The target is the flagellar protein FliT from Burkholderiales.

Target sequence: MTHSTHPNVIDYYEQIASKSGEMLLAAKAGDWDMLCQKENESANLIEQLRALGEQPVLNDTDRKRRLQLLKKILADDAQIRELTEPWVKQLQSMLHSSQNSRRLGAAYS

Starting binder: MEFFRILLSLLGNDPQVKKIIKVLFARIYRRVILLSLEYEQDGEFPEEIIDSIEELIEEYNEVSELSKKIKKKIKKQ

In silico complex, binder last:
Amino acid sequence: MTHSTHPNVIDYYEQIASKSGEMLLAAKAGDWDMLCQKENESANLIEQLRALGEQPVLNDTDRKRRLQLLKKILADDAQIRELTEPWVKQLQSMLHSSQNSRRLGAAYS
Amino acid sequence: MEFFRILLSLLGNDPQVKKIIKVLFARIYRRVILLSLEYEQDGEFPEEIIDSIEELIEEYNEVSELSKKIKKKIKKQ
Repeated sequence: MTHSTHPNVIDYYEQIASKSGEMLLAAKAGDWDMLCQKENESANLIEQLRALGEQPVLNDTDRKRRLQLLKKILADDAQIRELTEPWVKQLQSMLHSSQNSRRLGAAYS
Repeated sequence: MEFFRILLSLLGNDPQVKKIIKVLFARIYRRVILLSLEYEQDGEFPEEIIDSIEELIEEYNEVSELSKKIKKKIKKQ
């Protein structure tokens, strides 16, 4: 797309979507440090996007591109959740096991 | 050293478990911000992302329940 020398809304969405893809790759590789780093970078981009304040009305092409990028970000995050969900389930299981003492972790063998 | 083994031994008053919960909430919060920006621009959510919103709510409930249980363990200290 464009390589503008000034920030615009679509440029931010492009960068945030790129970071979501990088987070997914990190999750697939089991690289939690990289996942956390890319999450922080995405948060910074989102705060910069919010800091723009009032934004000009987007034309139809840019509105469609923004939605496309949002859908990509959400899809990548859903896959990241699939990869991190076993960790969440294991933590919940360990907390229940401390109450039930004999419960095995068979669900994650 | 396996991460799961470390996590198992440190449950309760574990700074690393707190960090994991914080990251899980941060991921949820960032998506809430993006969805809020979409709603402010269009006044509605496109049908294509409704399933994603429902999944986000489920994720929030799951992480919230986990966070509450961890807080109970910490108070027992």

All structures here are computed, and the effect of each swap is inferred from a prediction rather than measured.

## Round 1: position 62

Swapping E to D at binder position 62 leaves predicted binding essentially unchanged. In helix 3, E62 forms salt bridges with target R81 and K89 and touches V88, despite the like charge of target E85 nearby. The shorter D62 keeps the R81 bridge, which may be enough. The starting design remains the reference.

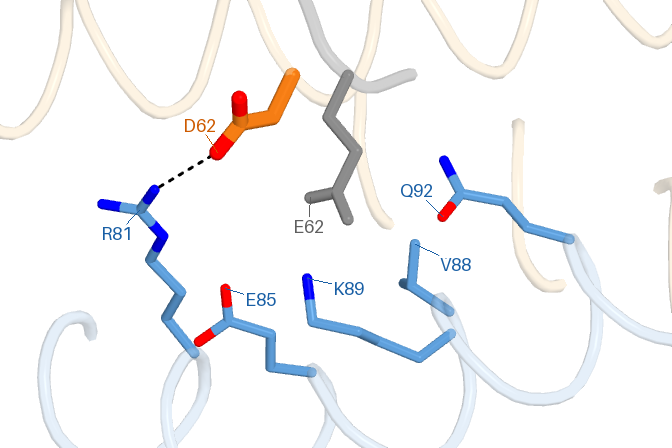
E to D at position 62 near target R81, E85 and K89, with the old side chain gray, the new one orange and target residues blue. Each close-up shows one of several predicted models, with close polar atoms joined by dashes; some don't hold up in repeat predictions, and the text doesn't count them.

## Round 2: position 62

Changing E to R at position 62 brings a predicted loss. R62 pairs with target E85 but gives up the bridges to R81 and K89, and the binder's R30 loses its bridge to target E39. This mostly positive patch seems to prefer an acid.

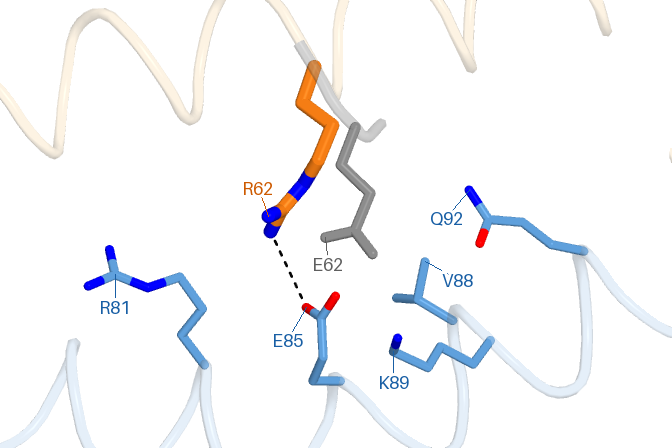
E to R at position 62, with target R81, E85 and K89.

## Round 3: positions 31 and 48

Together, R to E at position 31 and E to D at position 48 cause a large predicted loss. The model no longer places the binder reliably. R31, in helix 2, lay against target L74 and paired with D77, so an acid there probably meets repulsion. Shortening the loop residue E48, which touched target K71, may also contribute.

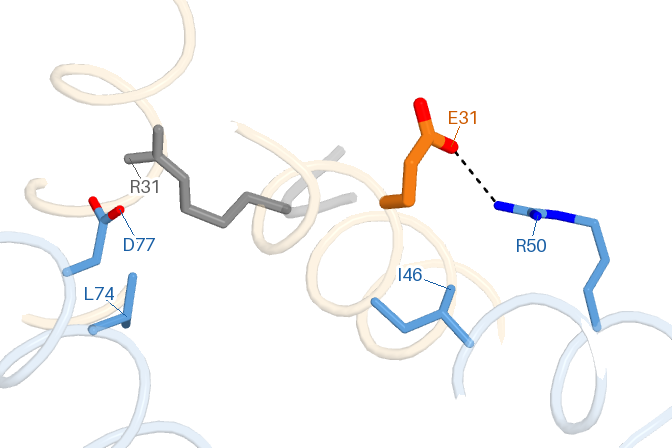
R to E at position 31, with target L74 and D77.

## Round 4: positions 52 and 62

The predicted loss is large for S to G at position 52 with E to K at position 62. No dependable complex emerges. Glycine removes a side chain that touched target L74 and may loosen helix 3, while lysine repeats the charge reversal of round 2. Their shares cannot be separated.

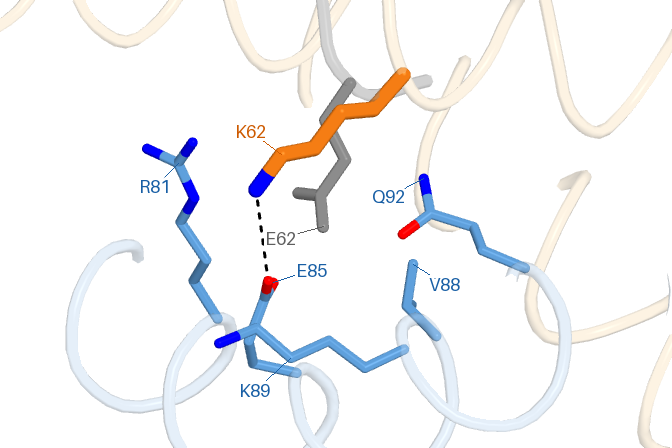
E to K at position 62, with target R81, E85 and K89.

## Round 5: positions 4 and 27

Combining F to Y at position 4 with R to H at position 27 gives a predicted loss. In helix 1, residue 4 trades contact with target W87 for Q90. In helix 2, H27 still touches target I80 and hydrogen bonds to the D77 backbone, but the mostly neutral ring lacks arginine's salt bridge to D77. Either change could be responsible.

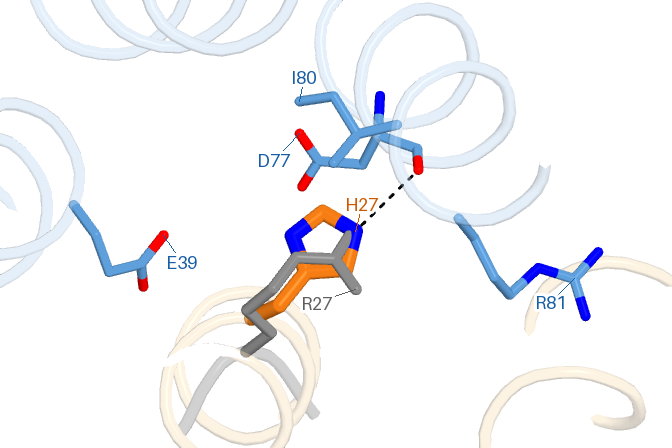
R to H at position 27, with target D77 and I80.

## Round 6: position 33

On its own, I to P at position 33 produces a large predicted loss. I33 rested against target I46 and R50, whereas the variant has no reliable placement. Proline cannot donate a backbone hydrogen bond, so it probably distorts helix 2, which carries much of the interface.

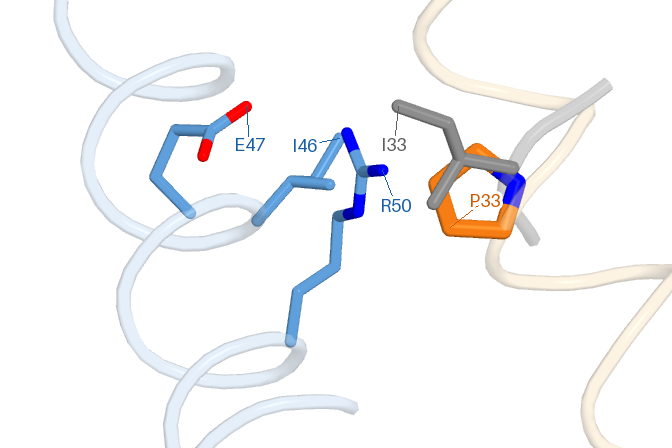
I to P at position 33, with target I46, E47 and R50.

## Round 7: positions 48 and 59

A large predicted loss follows E to Q at position 48 and E to F at position 59. The binder's placement becomes uncertain. These glutamates lay against target K71 and R81, respectively, so removing both charges plausibly weakens attraction to that basic surface. Neither swap is tested alone.

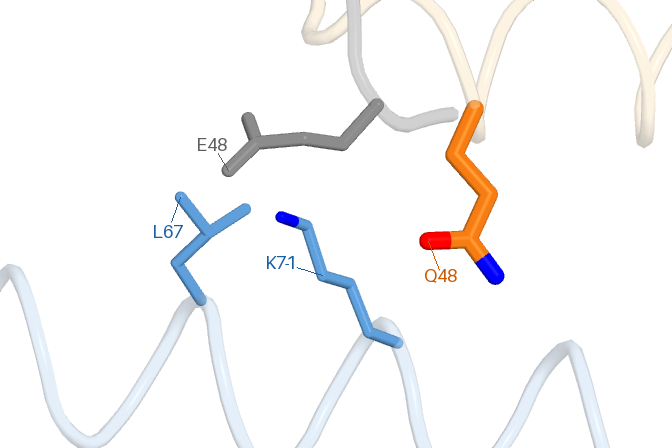
E to Q at position 48, with target L67 and K71.

## Round 8: positions 7 and 34

Swapping L to H at position 7 and L to K at position 34 leads to a large predicted loss. The model settles on no convincing complex. L7 touched target M94, and L34 filled a hydrophobic pocket of target Y13, I16, I46, L70 and I73. Burying a charge there is a likely cause, though H7 may add to the cost.

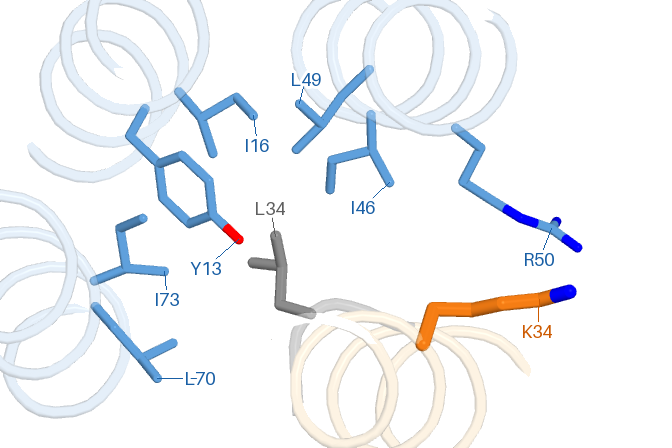
L to K at position 34, laid onto the reference pose among target Y13, I16, I46, L70 and I73.

## Round 9: position 42

Changing D to E at position 42 yields a predicted gain. Both acids, at the end of helix 2, form salt bridges with target R63 and R66, so the contacts alone do not explain it. The extra methylene may allow better geometry. This design becomes the reference.

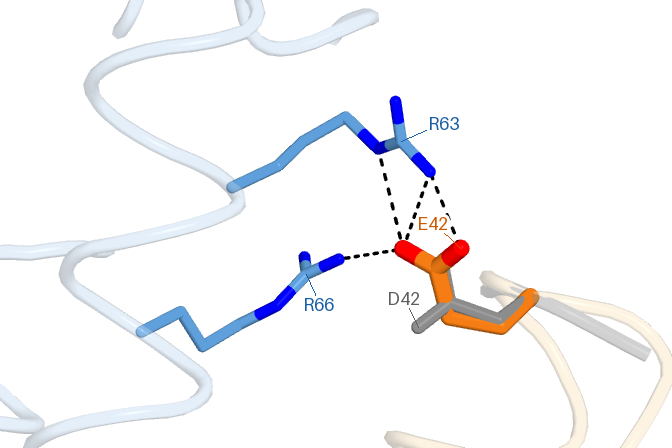
D to E at position 42, with target R63 and R66.

## Round 10: positions 37 and 55

With L to M at position 37 and E to A at position 55, predicted binding holds level. M37 covers target L49 as leucine did. Residue 55 hydrogen bonds to target R81 through its backbone, which alanine can do too. Neither swap is kept.

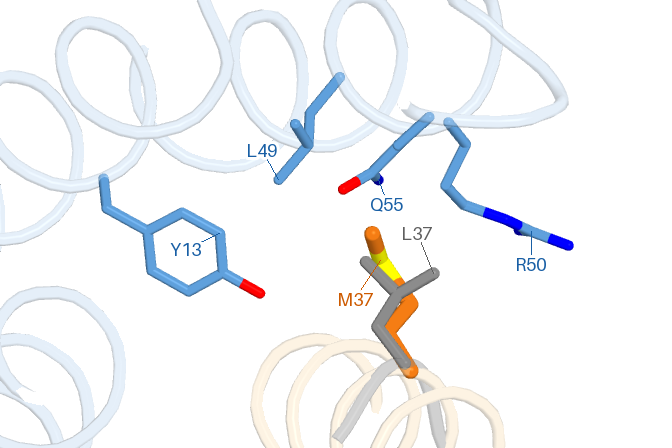
L to M at position 37, with target Y13, L49, R50 and Q55.

## Round 11: positions 35 and 59

Pairing L to G at position 35 with E to R at position 59 results in a large predicted loss. The bound arrangement is left unresolved. The binder's L35 only grazed target L74, but glycine could destabilize helix 2. R59 would put a positive charge beside target R81, so both swaps are suspects.

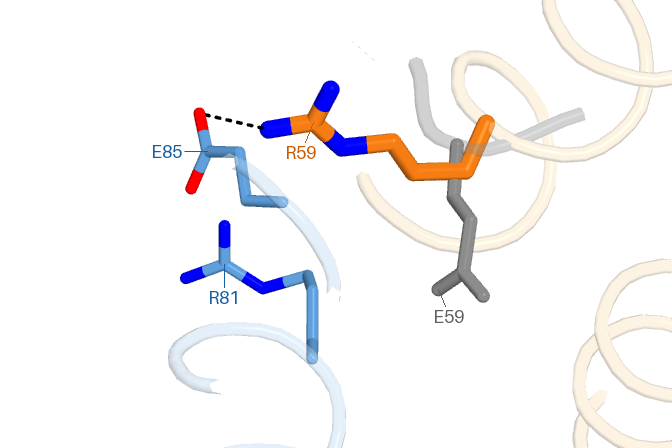
E to R at position 59, with target R81 and E85.

## Round 12: positions 19 and 23

A predicted gain comes from K to R at position 19 with V to F at position 23, both in helix 2. K19 lay against target C36, while R19 only brushes that area. F23 keeps valine's contacts with target C36 and E39 and also reaches L35. Broader hydrophobic packing is a plausible reason, although the ring's effect is not isolated. Both swaps enter the reference.

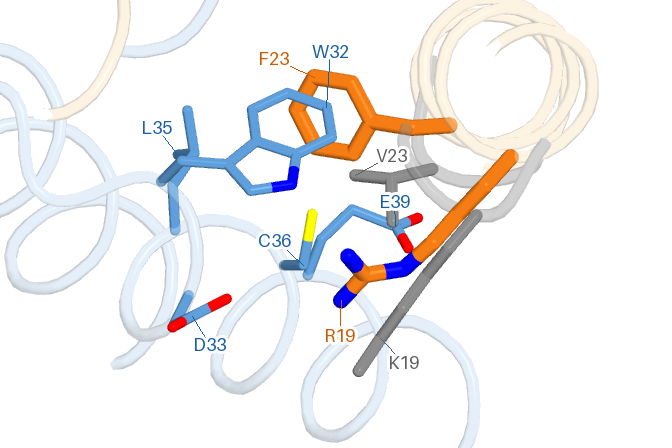
K to R at position 19 and V to F at position 23, with target W32, L35, C36 and E39.

## Round 13: positions 2 and 66

Swapping E to K at position 2 and L to I at position 66 makes no appreciable predicted difference. Residue 2 only skims the target near G30 in either form. In helix 3, I66 keeps contact with target Q92 and exchanges L91 for V88, apparently an even trade. The reference stands.

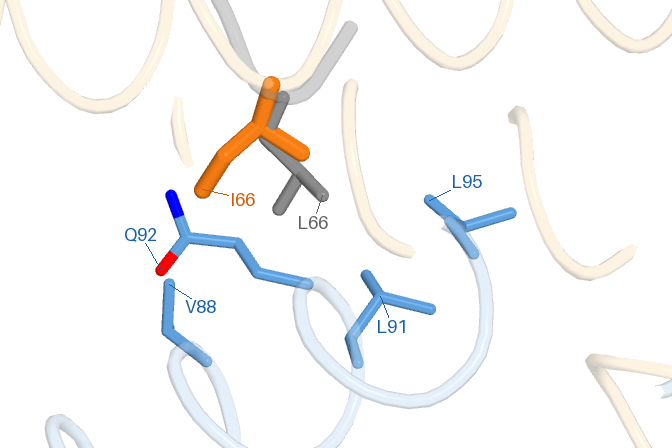
L to I at position 66, with target V88, L91 and Q92.

## Round 14: positions 23 and 46

For F to D at position 23 with P to V at position 46, the predicted loss is large. No trustworthy placement remains. Aspartate removes the ring from target L35 and C36 and brings a like charge near E39. Replacing P46, which touched target L67, may also reshape the binder's loop.

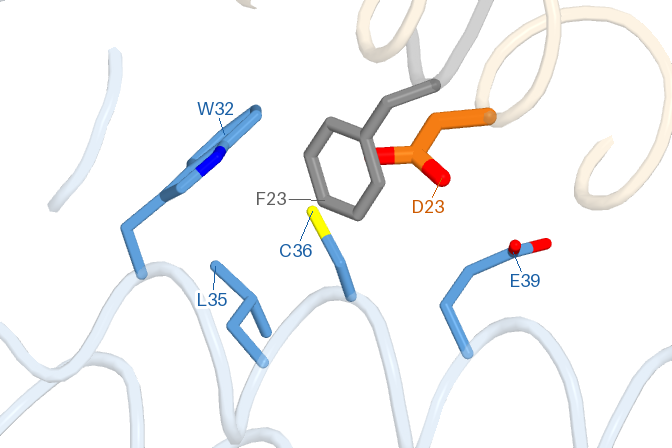
F to D at position 23, laid onto the reference pose beside target L35, C36 and E39.

## Round 15: position 6

Changing I to F at position 6 is neutral in the prediction. I6 touched target W32, while F6 finds no lasting partner, suggesting that this helix 1 contact matters little. The binder's R27 also loses its bridge to target D77, so that bridge may not be essential. The swap is not retained.

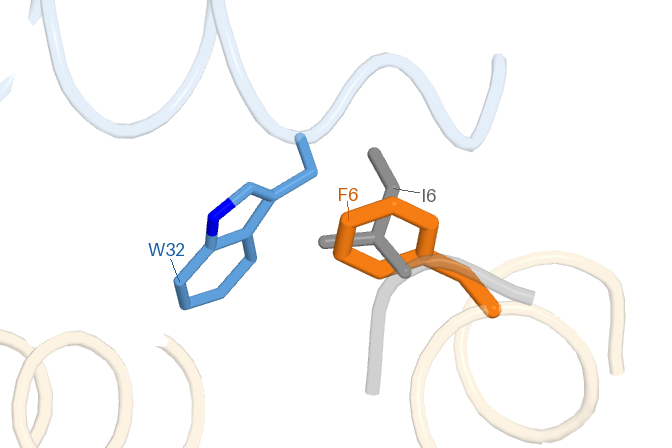
I to F at position 6, with target W32.

## Round 16: positions 41 and 70

Together, Q to N at position 41 and I to F at position 70 deliver a predicted gain. N41, in helix 2, stays against target R66 and adds a hydrogen bond to Q55. F70, in helix 3, meets target L95 as isoleucine did, but with a broader surface. Either may help, and the gain comes despite the binder's E38 losing its bridge to target R66. Both swaps are kept.

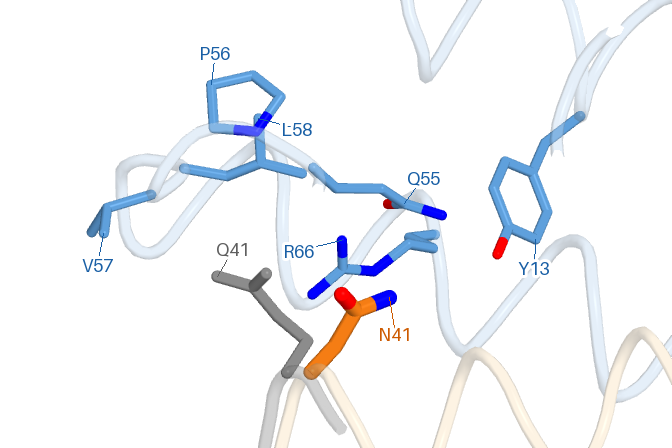
Q to N at position 41, with target Q55 and R66.

## The resulting design

The round 16 design is the best overall, with a large predicted gain over the start and a confidently modelled interface. It carries R19, F23, N41, E42 and F70.

Final binder: MEFFRILLSLLGNDPQVKRIIKFLFARIYRRVILLSLEYENEGEFPEEIIDSIEELIEEYNEVSELSKKFKKKIKKQ

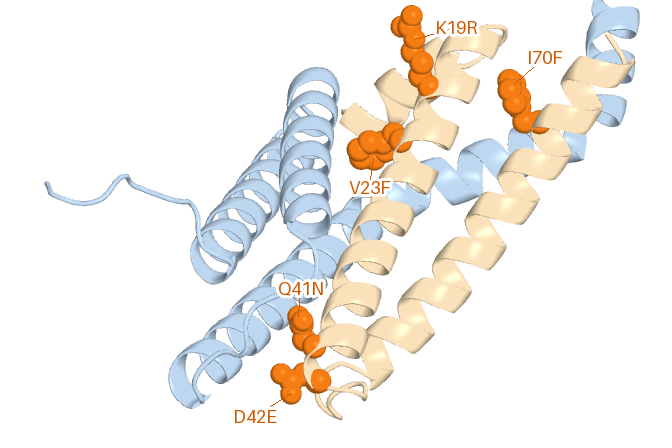
The final complex, with the target pale blue, the binder pale orange and side chains that differ from the start as orange spheres.

## What the target favors

The predictions favor an intact helix 2 with hydrophobic side chains at binder positions 33, 34 and 37, facing the target surface around I46, L49, L70 and I73. An aromatic ring at position 23 appears to suit target W32, L35 and C36. Hydrophobic residues at binder positions 3, 7, 11, 66 and 70 cover the target's stretch from W87 to L95.

Around this packing, the predictions favor matched charges. Binder arginines 27, 30 and 31 face target E39 and D77. Glutamate outperforms aspartate at position 42, opposite target R63 and R66, while either acid serves at position 62 beside target R81. Paired swaps also tentatively support acids at binder positions 48 and 59, and asparagine at 41 near target Q55.

The clearest things to avoid are proline at position 33 and a positive charge at 62. With less certainty, because the swaps came in pairs, the predictions also disfavor charges at 23 or 34, an acid at 31, and glycine within the binding helices.